Mutating a minibinder against a DUF5615 family PIN-like protein

The target was a DUF5615 family PIN-like protein from Chloroflexota, possibly a single domain of it: MANPRLHLDADVSFRTLQRMSVERGHDVTRTPCEWMPFDASDEQQLLQASARGRCILTCNIGDFMRLVQIYPAHGGIVLARQNDWTLSGLIAAVDNLLTQTTAEEWPGQVRWLNDWREHTRSTSARG

The starting binder had 93 residues: SKLEELQKKYKDPESKQFLKALESLSKVKKLSKEDRKKEEKKIRRAARATQDDKDDSKLLNEIAEAVGSGKGVSQAELDQYVEKVAKRIEKSQ

Folding the sequences together gives this model.
Amino acid sequence: MANPRLHLDADVSFRTLQRMSVERGHDVTRTPCEWMPFDASDEQQLLQASARGRCILTCNIGDFMRLVQIYPAHGGIVLARQNDWTLSGLIAAVDNLLTQTTAEEWPGQVRWLNDWREHTRSTSARG
Amino acid sequence: SKLEELQKKYKDPESKQFLKALESLSKVKKLSKEDRKKEEKKIRRAARATQDDKDDSKLLNEIAEAVGSGKGVSQAELDQYVEKVAKRIEKSQ
């Protein structure tokens, strides 16, 4: 089983998110990078990430759900609502997602980042 | 121009991001209202991505506002933005 690889779509491409994830040993890229210009379309981001064996994290839910109808064999999509997440929350959920899944799970899948949200009710327990 | 010289010199993805924002600003009077809104949106997205650096995000948001408004900036203000971007890029090299 291989570790999953993640690309951060332009609308969630926080430098700190990528940096903290890489520091934790994860394979995370972000727009812009050497193969994805900052002004690329959502279609280009999905197709290029998929071609590189990467699932893509995005907040542009509507556009990516339309793209899934066109490209059902994509490399995997993680959806997040932009206003539901702090940066620290994103870092933690991405860490959980990349730790708890395998690369083989992602092709053709659309899942919500909320599935890996850290539970705040458990703050008295050290994690 | 100075902007064109920087565009030829700096090809890394983040430098291109700043330089493209300046290009949009320099050409704002030639852009349709629709194109200005598209360019403004792209620049503000980049600003959000750089919120870890207050100077980067402030610079990109100021450029985005000027692009979106369509009024542009004076030549002196544009020269100041070009100088700020050049210094930012050189610092990151």

The site was largely made of loops and rich in charge. Binder helix 2 lay against the target's P32, C33, E34 and F38, while helix 3 ran past the target's D39 and its stretch from A10 to R15. The binder's E14, D52 and D56 formed salt bridges with the target's R15, and E14 also reached the target's R30.

Every structure here was modeled, and every binding outcome is a prediction from those models. Each step mutated the current lead, the best design up to that point, and was compared with it.

The first step combined K42W and R48Q in helix 3 with Q51L in the following loop, and the predicted binding looked like a step backward. W42 added packing on the target's F38, and Q48 hydrogen-bonded to the target's Q82. However, L51 only grazed the target's F14, and the binder's E14 lost its bridge to the target's R30. Removing two positive charges near acidic target loops may have hurt, but no mutation was isolated.

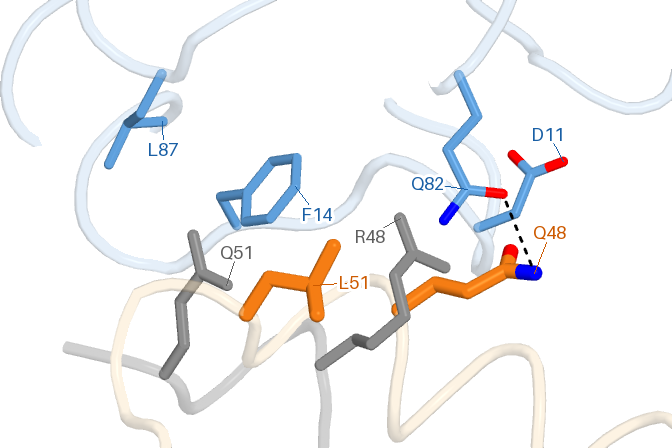
R48Q and Q51L near the target's D11, F14 and Q82, with old side chains gray, new ones orange and target residues blue. In every panel, a dashed line is a polar contact in that particular model; the description keeps to bonds found in a majority of the models.

With D53W, in that same loop, predicted affinity diminished. The tryptophan packed on the target's R15, which the aspartate had only brushed, and the binder's D52 exchanged its bridge to that arginine for hydrogen bonds to the target's T16. An acid probably suited this positive patch better than a bulky ring.

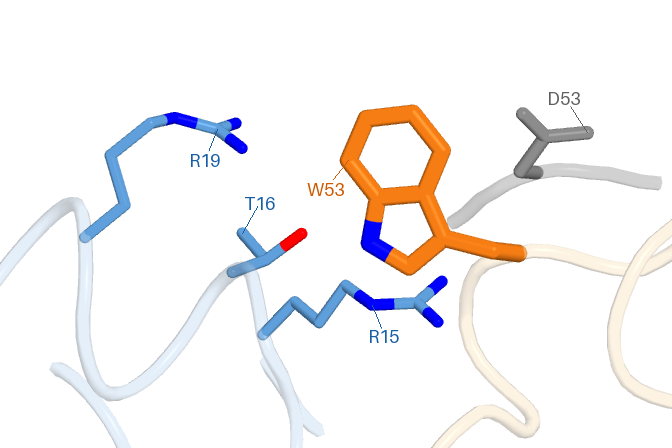
D53W with the target's R15, T16 and R19.

On the next prediction, I43F in helix 3 made binding about the same. The phenylalanine reached the target's F38, where the isoleucine had made no steady contact. The binder's D52 again switched from the target's R15 to T16, perhaps offsetting the gain. The starting design remained the current lead.

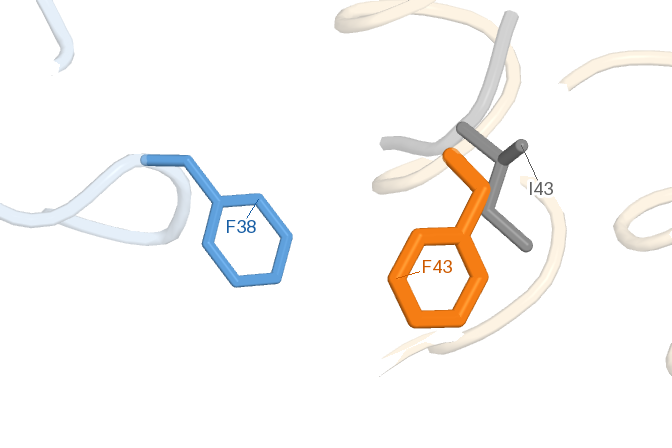
I43F beside the target's F38.

Relative to the current lead, E39Y in helix 3 strengthened the predicted interaction. The glutamate had no steady partner, and the tyrosine only skimmed the target's D39. Removing a negative charge near that aspartate may have helped. E39Y was carried forward.

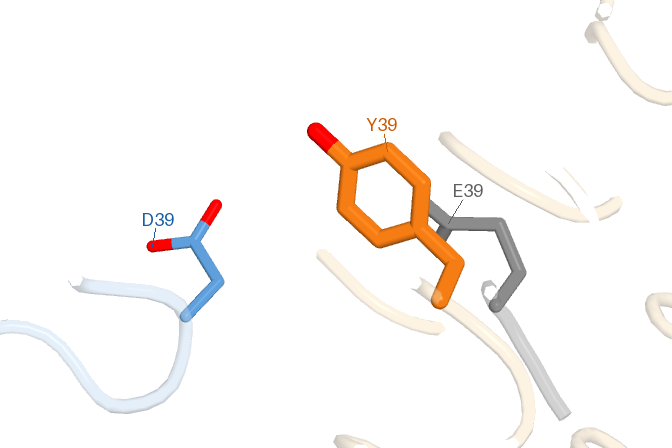
E39Y beside the target's D39.

The affinity prediction for A49G, late in helix 3, was an improvement. Glycine gave up alanine's packing on the target's S13 but kept the backbone hydrogen bond to the target's R15. The contacts did not explain the gain, though losing a methyl group could ease a close backbone approach. A49G joined the current lead.

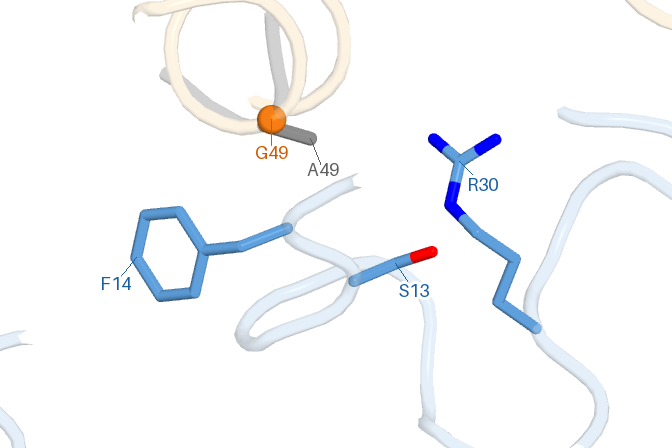
A49G with the target's S13, F14 and R30.

In the modeled complex, a helix 2 variant carrying E14L, Q17R and K20R bound far less favorably. It could not be placed on the target with confidence, so its contacts were unknown. Previously, the binder's E14 had bridged the target's R15 and R30, Q17 had packed on the target's P32 and F38, and K20 had engaged the target's F38 and D39. Losing the acid was a plausible cause, but only one of several.

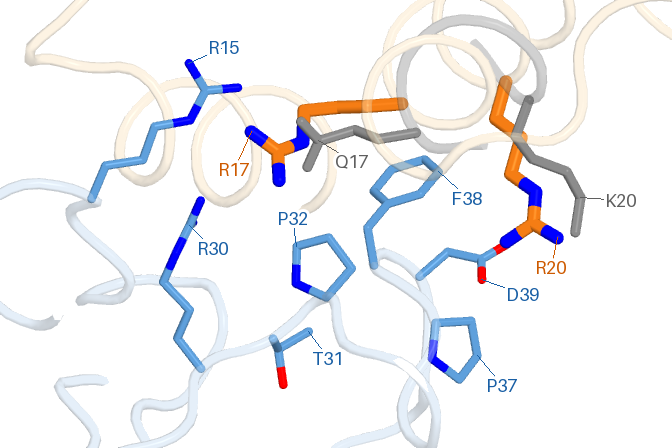
Q17R and K20R amid the target's R30, P32, F38 and D39.

The P13Y, K42R and Q51L mutant looked like a large step backward in predicted binding, and it too lacked a reliable placement. The mutations replaced the helix 2 proline resting on the target's P32, C33 and E34, the lysine hydrogen-bonded to the target's D39 backbone, and the glutamine against the target's F14. Their effects could not be separated.

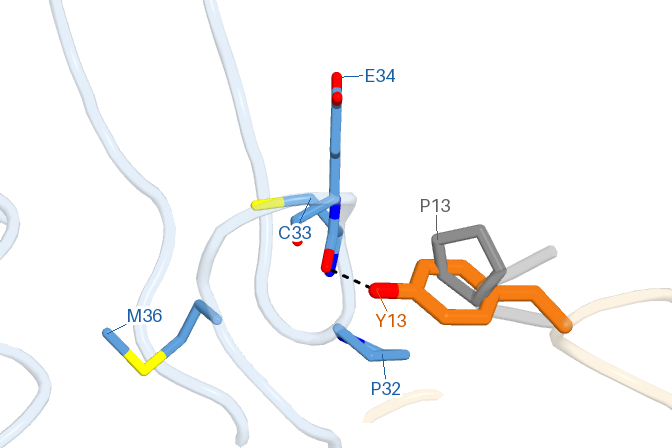
P13Y near the target's P32, C33 and E34.

With K20Q, Y39F and the helix 4 mutation D56S together, predicted affinity fell sharply. Q20 still packed on the target's F38 but lost the bridge to the target's D39, which F39 also stopped touching. S56 lost the bridge to the target's R15. Neutralizing both charged positions probably contributed.

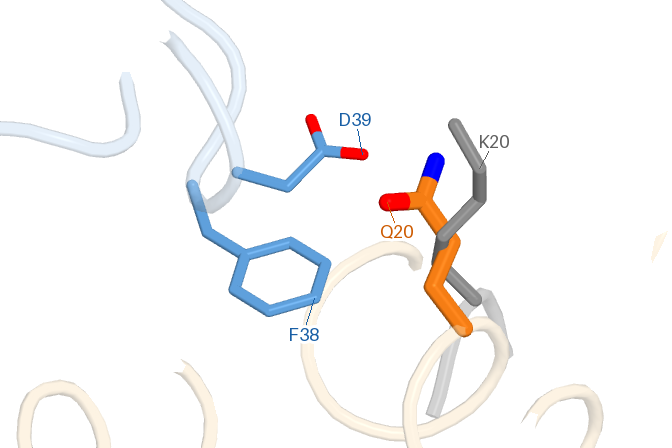
K20Q with the target's F38 and D39.

I43F, tried again on the current lead, was predicted to make binding weaker. Here the isoleucine already packed on the target's F38, so the ring added no new partner. The binder's R45 gained bridges to the target's D9 and D42, but the binder's K20 lost its bridge, and G49 and T50 lost their contacts with the target's R15. The same mutation can fare differently in a different background.

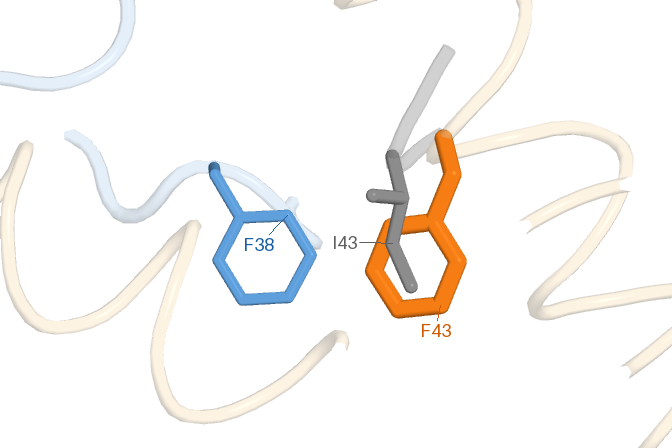
I43F against the target's F38.

Relative to the current lead, K42A made the predicted interaction much weaker. Alanine still packed on the target's D39 but could not hydrogen-bond to its backbone, and the binder's G49, T50 and Q51 shifted or lost their contacts. This single mutation suggested that lysine's reach and charged tip mattered beside the acidic loop.

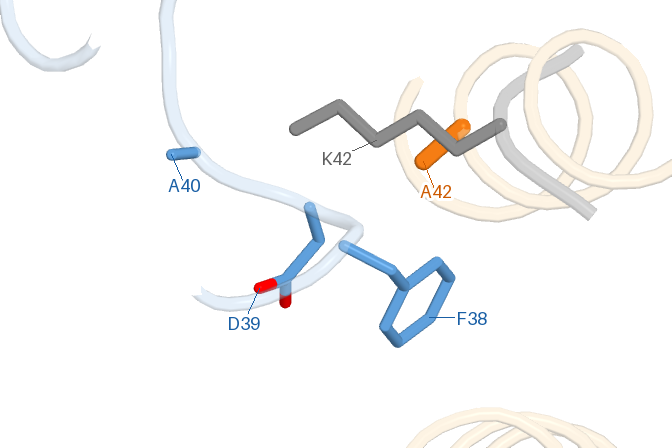
K42A with the target's F38, D39 and A40.

The affinity prediction for E14R was a steep decline, and no trustworthy binding position emerged. An acid that had paired with the target's R15 and R30 became a positive residue, which they would presumably repel. Together with the earlier variant containing E14L, this pointed to a need for negative charge here.

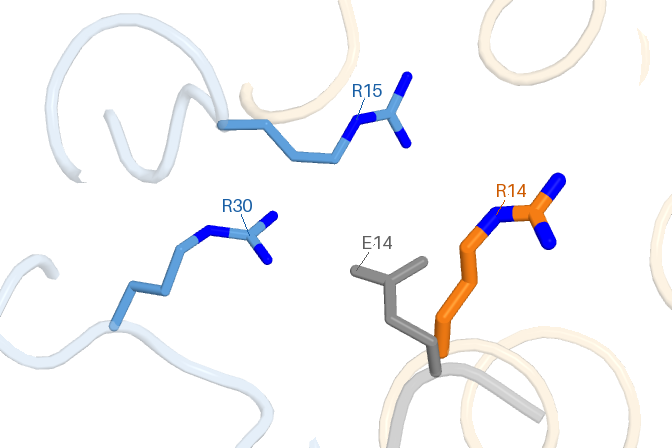
E14R with the target's R15 and R30.

In the model, the variant with A21L in helix 2, K42F and R48M bound less favorably. All three packed more extensively: L21 on the target's F38, F42 on the target's D39 and A40, and M48 on the target's D11 and Q82. Yet the lysine's hydrogen bond disappeared, as did the binder's I43 contact with the target's F38. Hydrophobic bulk seemed a poor exchange for charge on this polar surface.

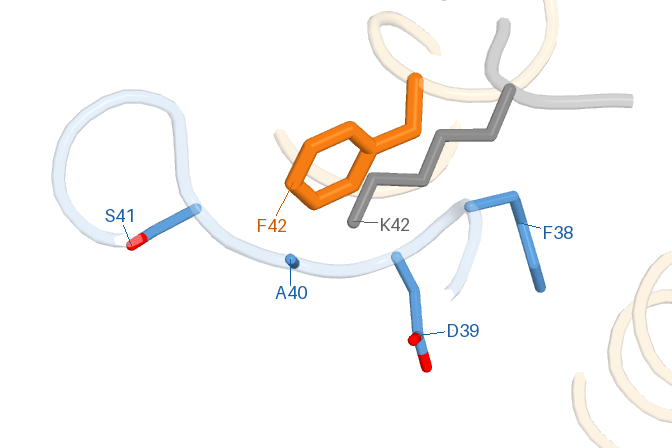
K42F with the target's F38, D39, A40 and S41.

The mutant combining K20Y, D56E and, in helix 5, R88E looked like a major setback in predicted binding. Y20 kept the packing on the target's F38 but lost the bridge to the target's D39. E56 still bridged the target's R15, and E88 removed a like charge near it. Any relief from that repulsion was apparently outweighed.

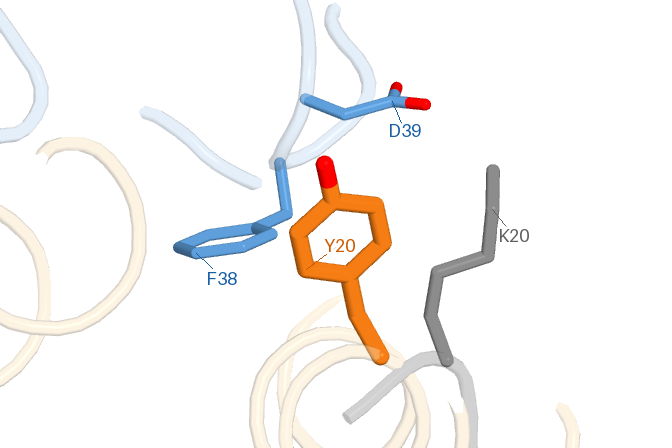
K20Y with the target's F38 and D39.

With P13Y, I43A and R45Y, predicted affinity dropped greatly. Y13 touched the same target residues as the proline, A43 no longer reached the target's F38, and Y45 packed on the target's A10 and D11. Lost packing at position 43, or lost positive charge beside the target's D11, could have contributed, as could replacing the rigid proline.

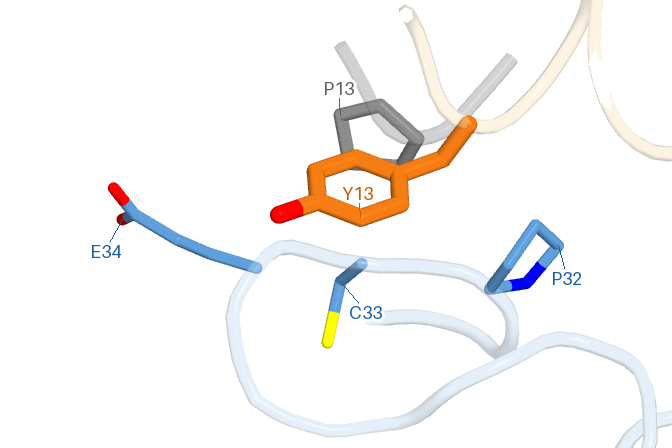
P13Y against the target's P32, C33 and E34.

On the next prediction, Y39F with K58E in helix 4 and A86L in helix 5 made binding weaker. Positions 58 and 86 had no steady target contact before or after. F39 lost the light touch on the target's D39, and the binder's G49, T50 and Q51 lost their contacts with the target's R15 and F14.

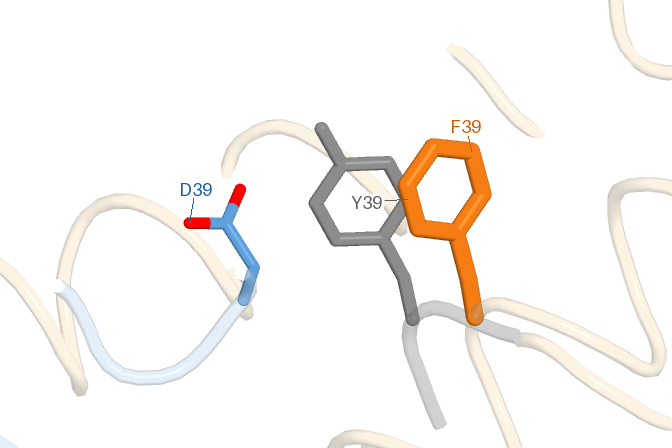
Y39F near the target's D39.

Y39F alone made the predicted interaction much weaker than the current lead's. The same contacts vanished, although the binder's R45 gained salt bridges. Only a hydroxyl had been removed, so tyrosine's benefit seemed to involve its polar tip and not just the absence of glutamate. Its faint contact did not explain so large an effect.

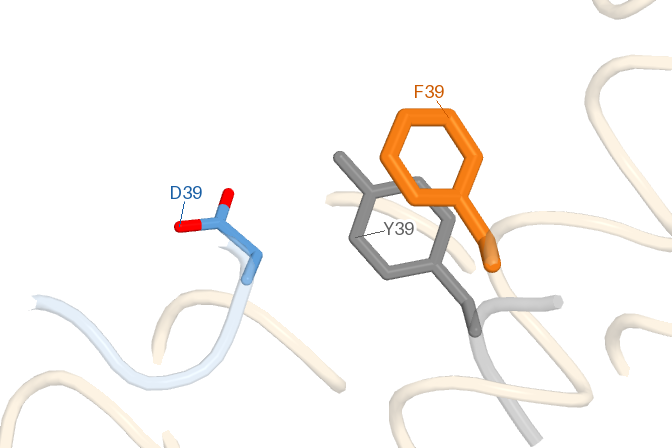
The single mutation Y39F beside the target's D39.

The affinity prediction for D56E alone was a decline. The bridge to the target's R15 survived, but the binder's G49 moved its backbone hydrogen bond from the target's R15 to F14, and T50 and Q51 lost their packing. The longer acid may have altered the spacing around the arginine.

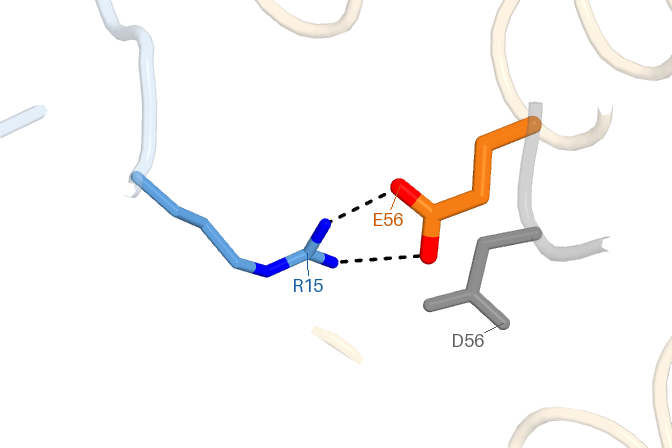
D56E with the target's R15.

In the modeled complex, the variant with K2R in helix 1, S24I in helix 2 and T50S in helix 3 bound more favorably, and it became the current lead. Position 2 stayed clear of the target, I24 newly grazed the target's F38, and S50 gave up threonine's packing on the target's R15. Elsewhere, the binder's K41 gained a bridge to the target's D63, and K42 moved its hydrogen bond to the target's A40 backbone. No single mutation could be credited. The binder's K20 bridge and G49's bond to the target's R15 were lost here too, so neither appeared indispensable.

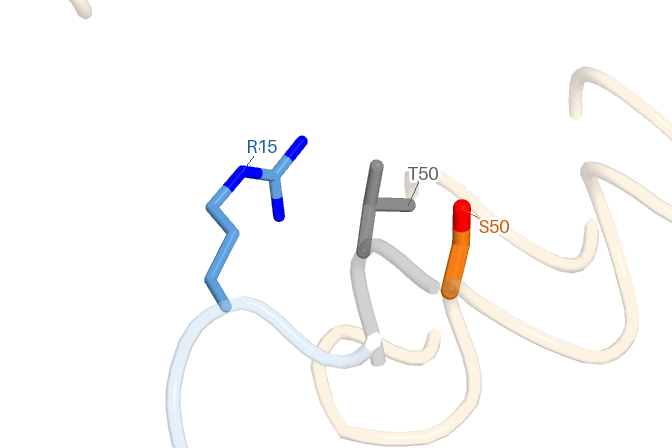
T50S beside the target's R15.

That design was the best overall. It carried K2R, S24I, E39Y, A49G and T50S, had a confidently modeled interface, and was predicted to bind far better than the start: SRLEELQKKYKDPESKQFLKALEILSKVKKLSKEDRKKYEKKIRRAARGSQDDKDDSKLLNEIAEAVGSGKGVSQAELDQYVEKVAKRIEKSQ

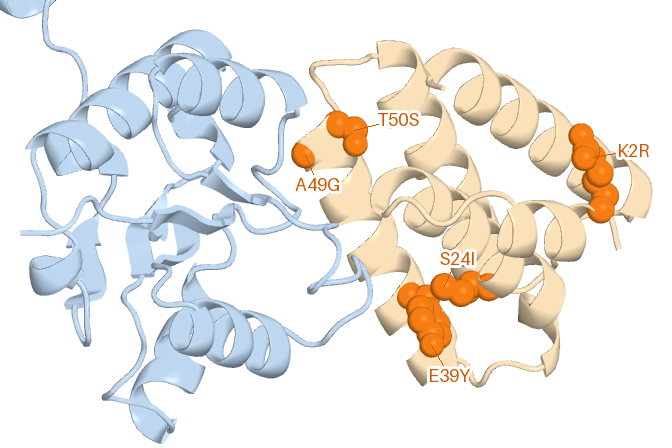
The final complex, with the target pale blue, the binder pale orange and side chains that differ from the start as orange spheres.

For this target, the predictions favored matching charges patch by patch. The target's R15 and R30 were best met by glutamate at binder position 14, with aspartates at 53 and 56 also bridging R15. The target's acidic residues suited lysines at binder positions 41 and 42 and arginine at 45, which finally bridged the target's D9, D11 and D42, although only position 42 was tested alone. The binder's P13, Q17, K20 and I43 covered the target's P32 and F38 region, while R48 and D52 hydrogen-bonded to the target's Q82 and T16, respectively. The models also preferred tyrosine at binder position 39 and glycine at 49. They argued against reversing the charge at 14, truncating 42, removing the hydroxyl at 39, lengthening the acid at 56, and trading charged interface residues for large hydrophobic ones.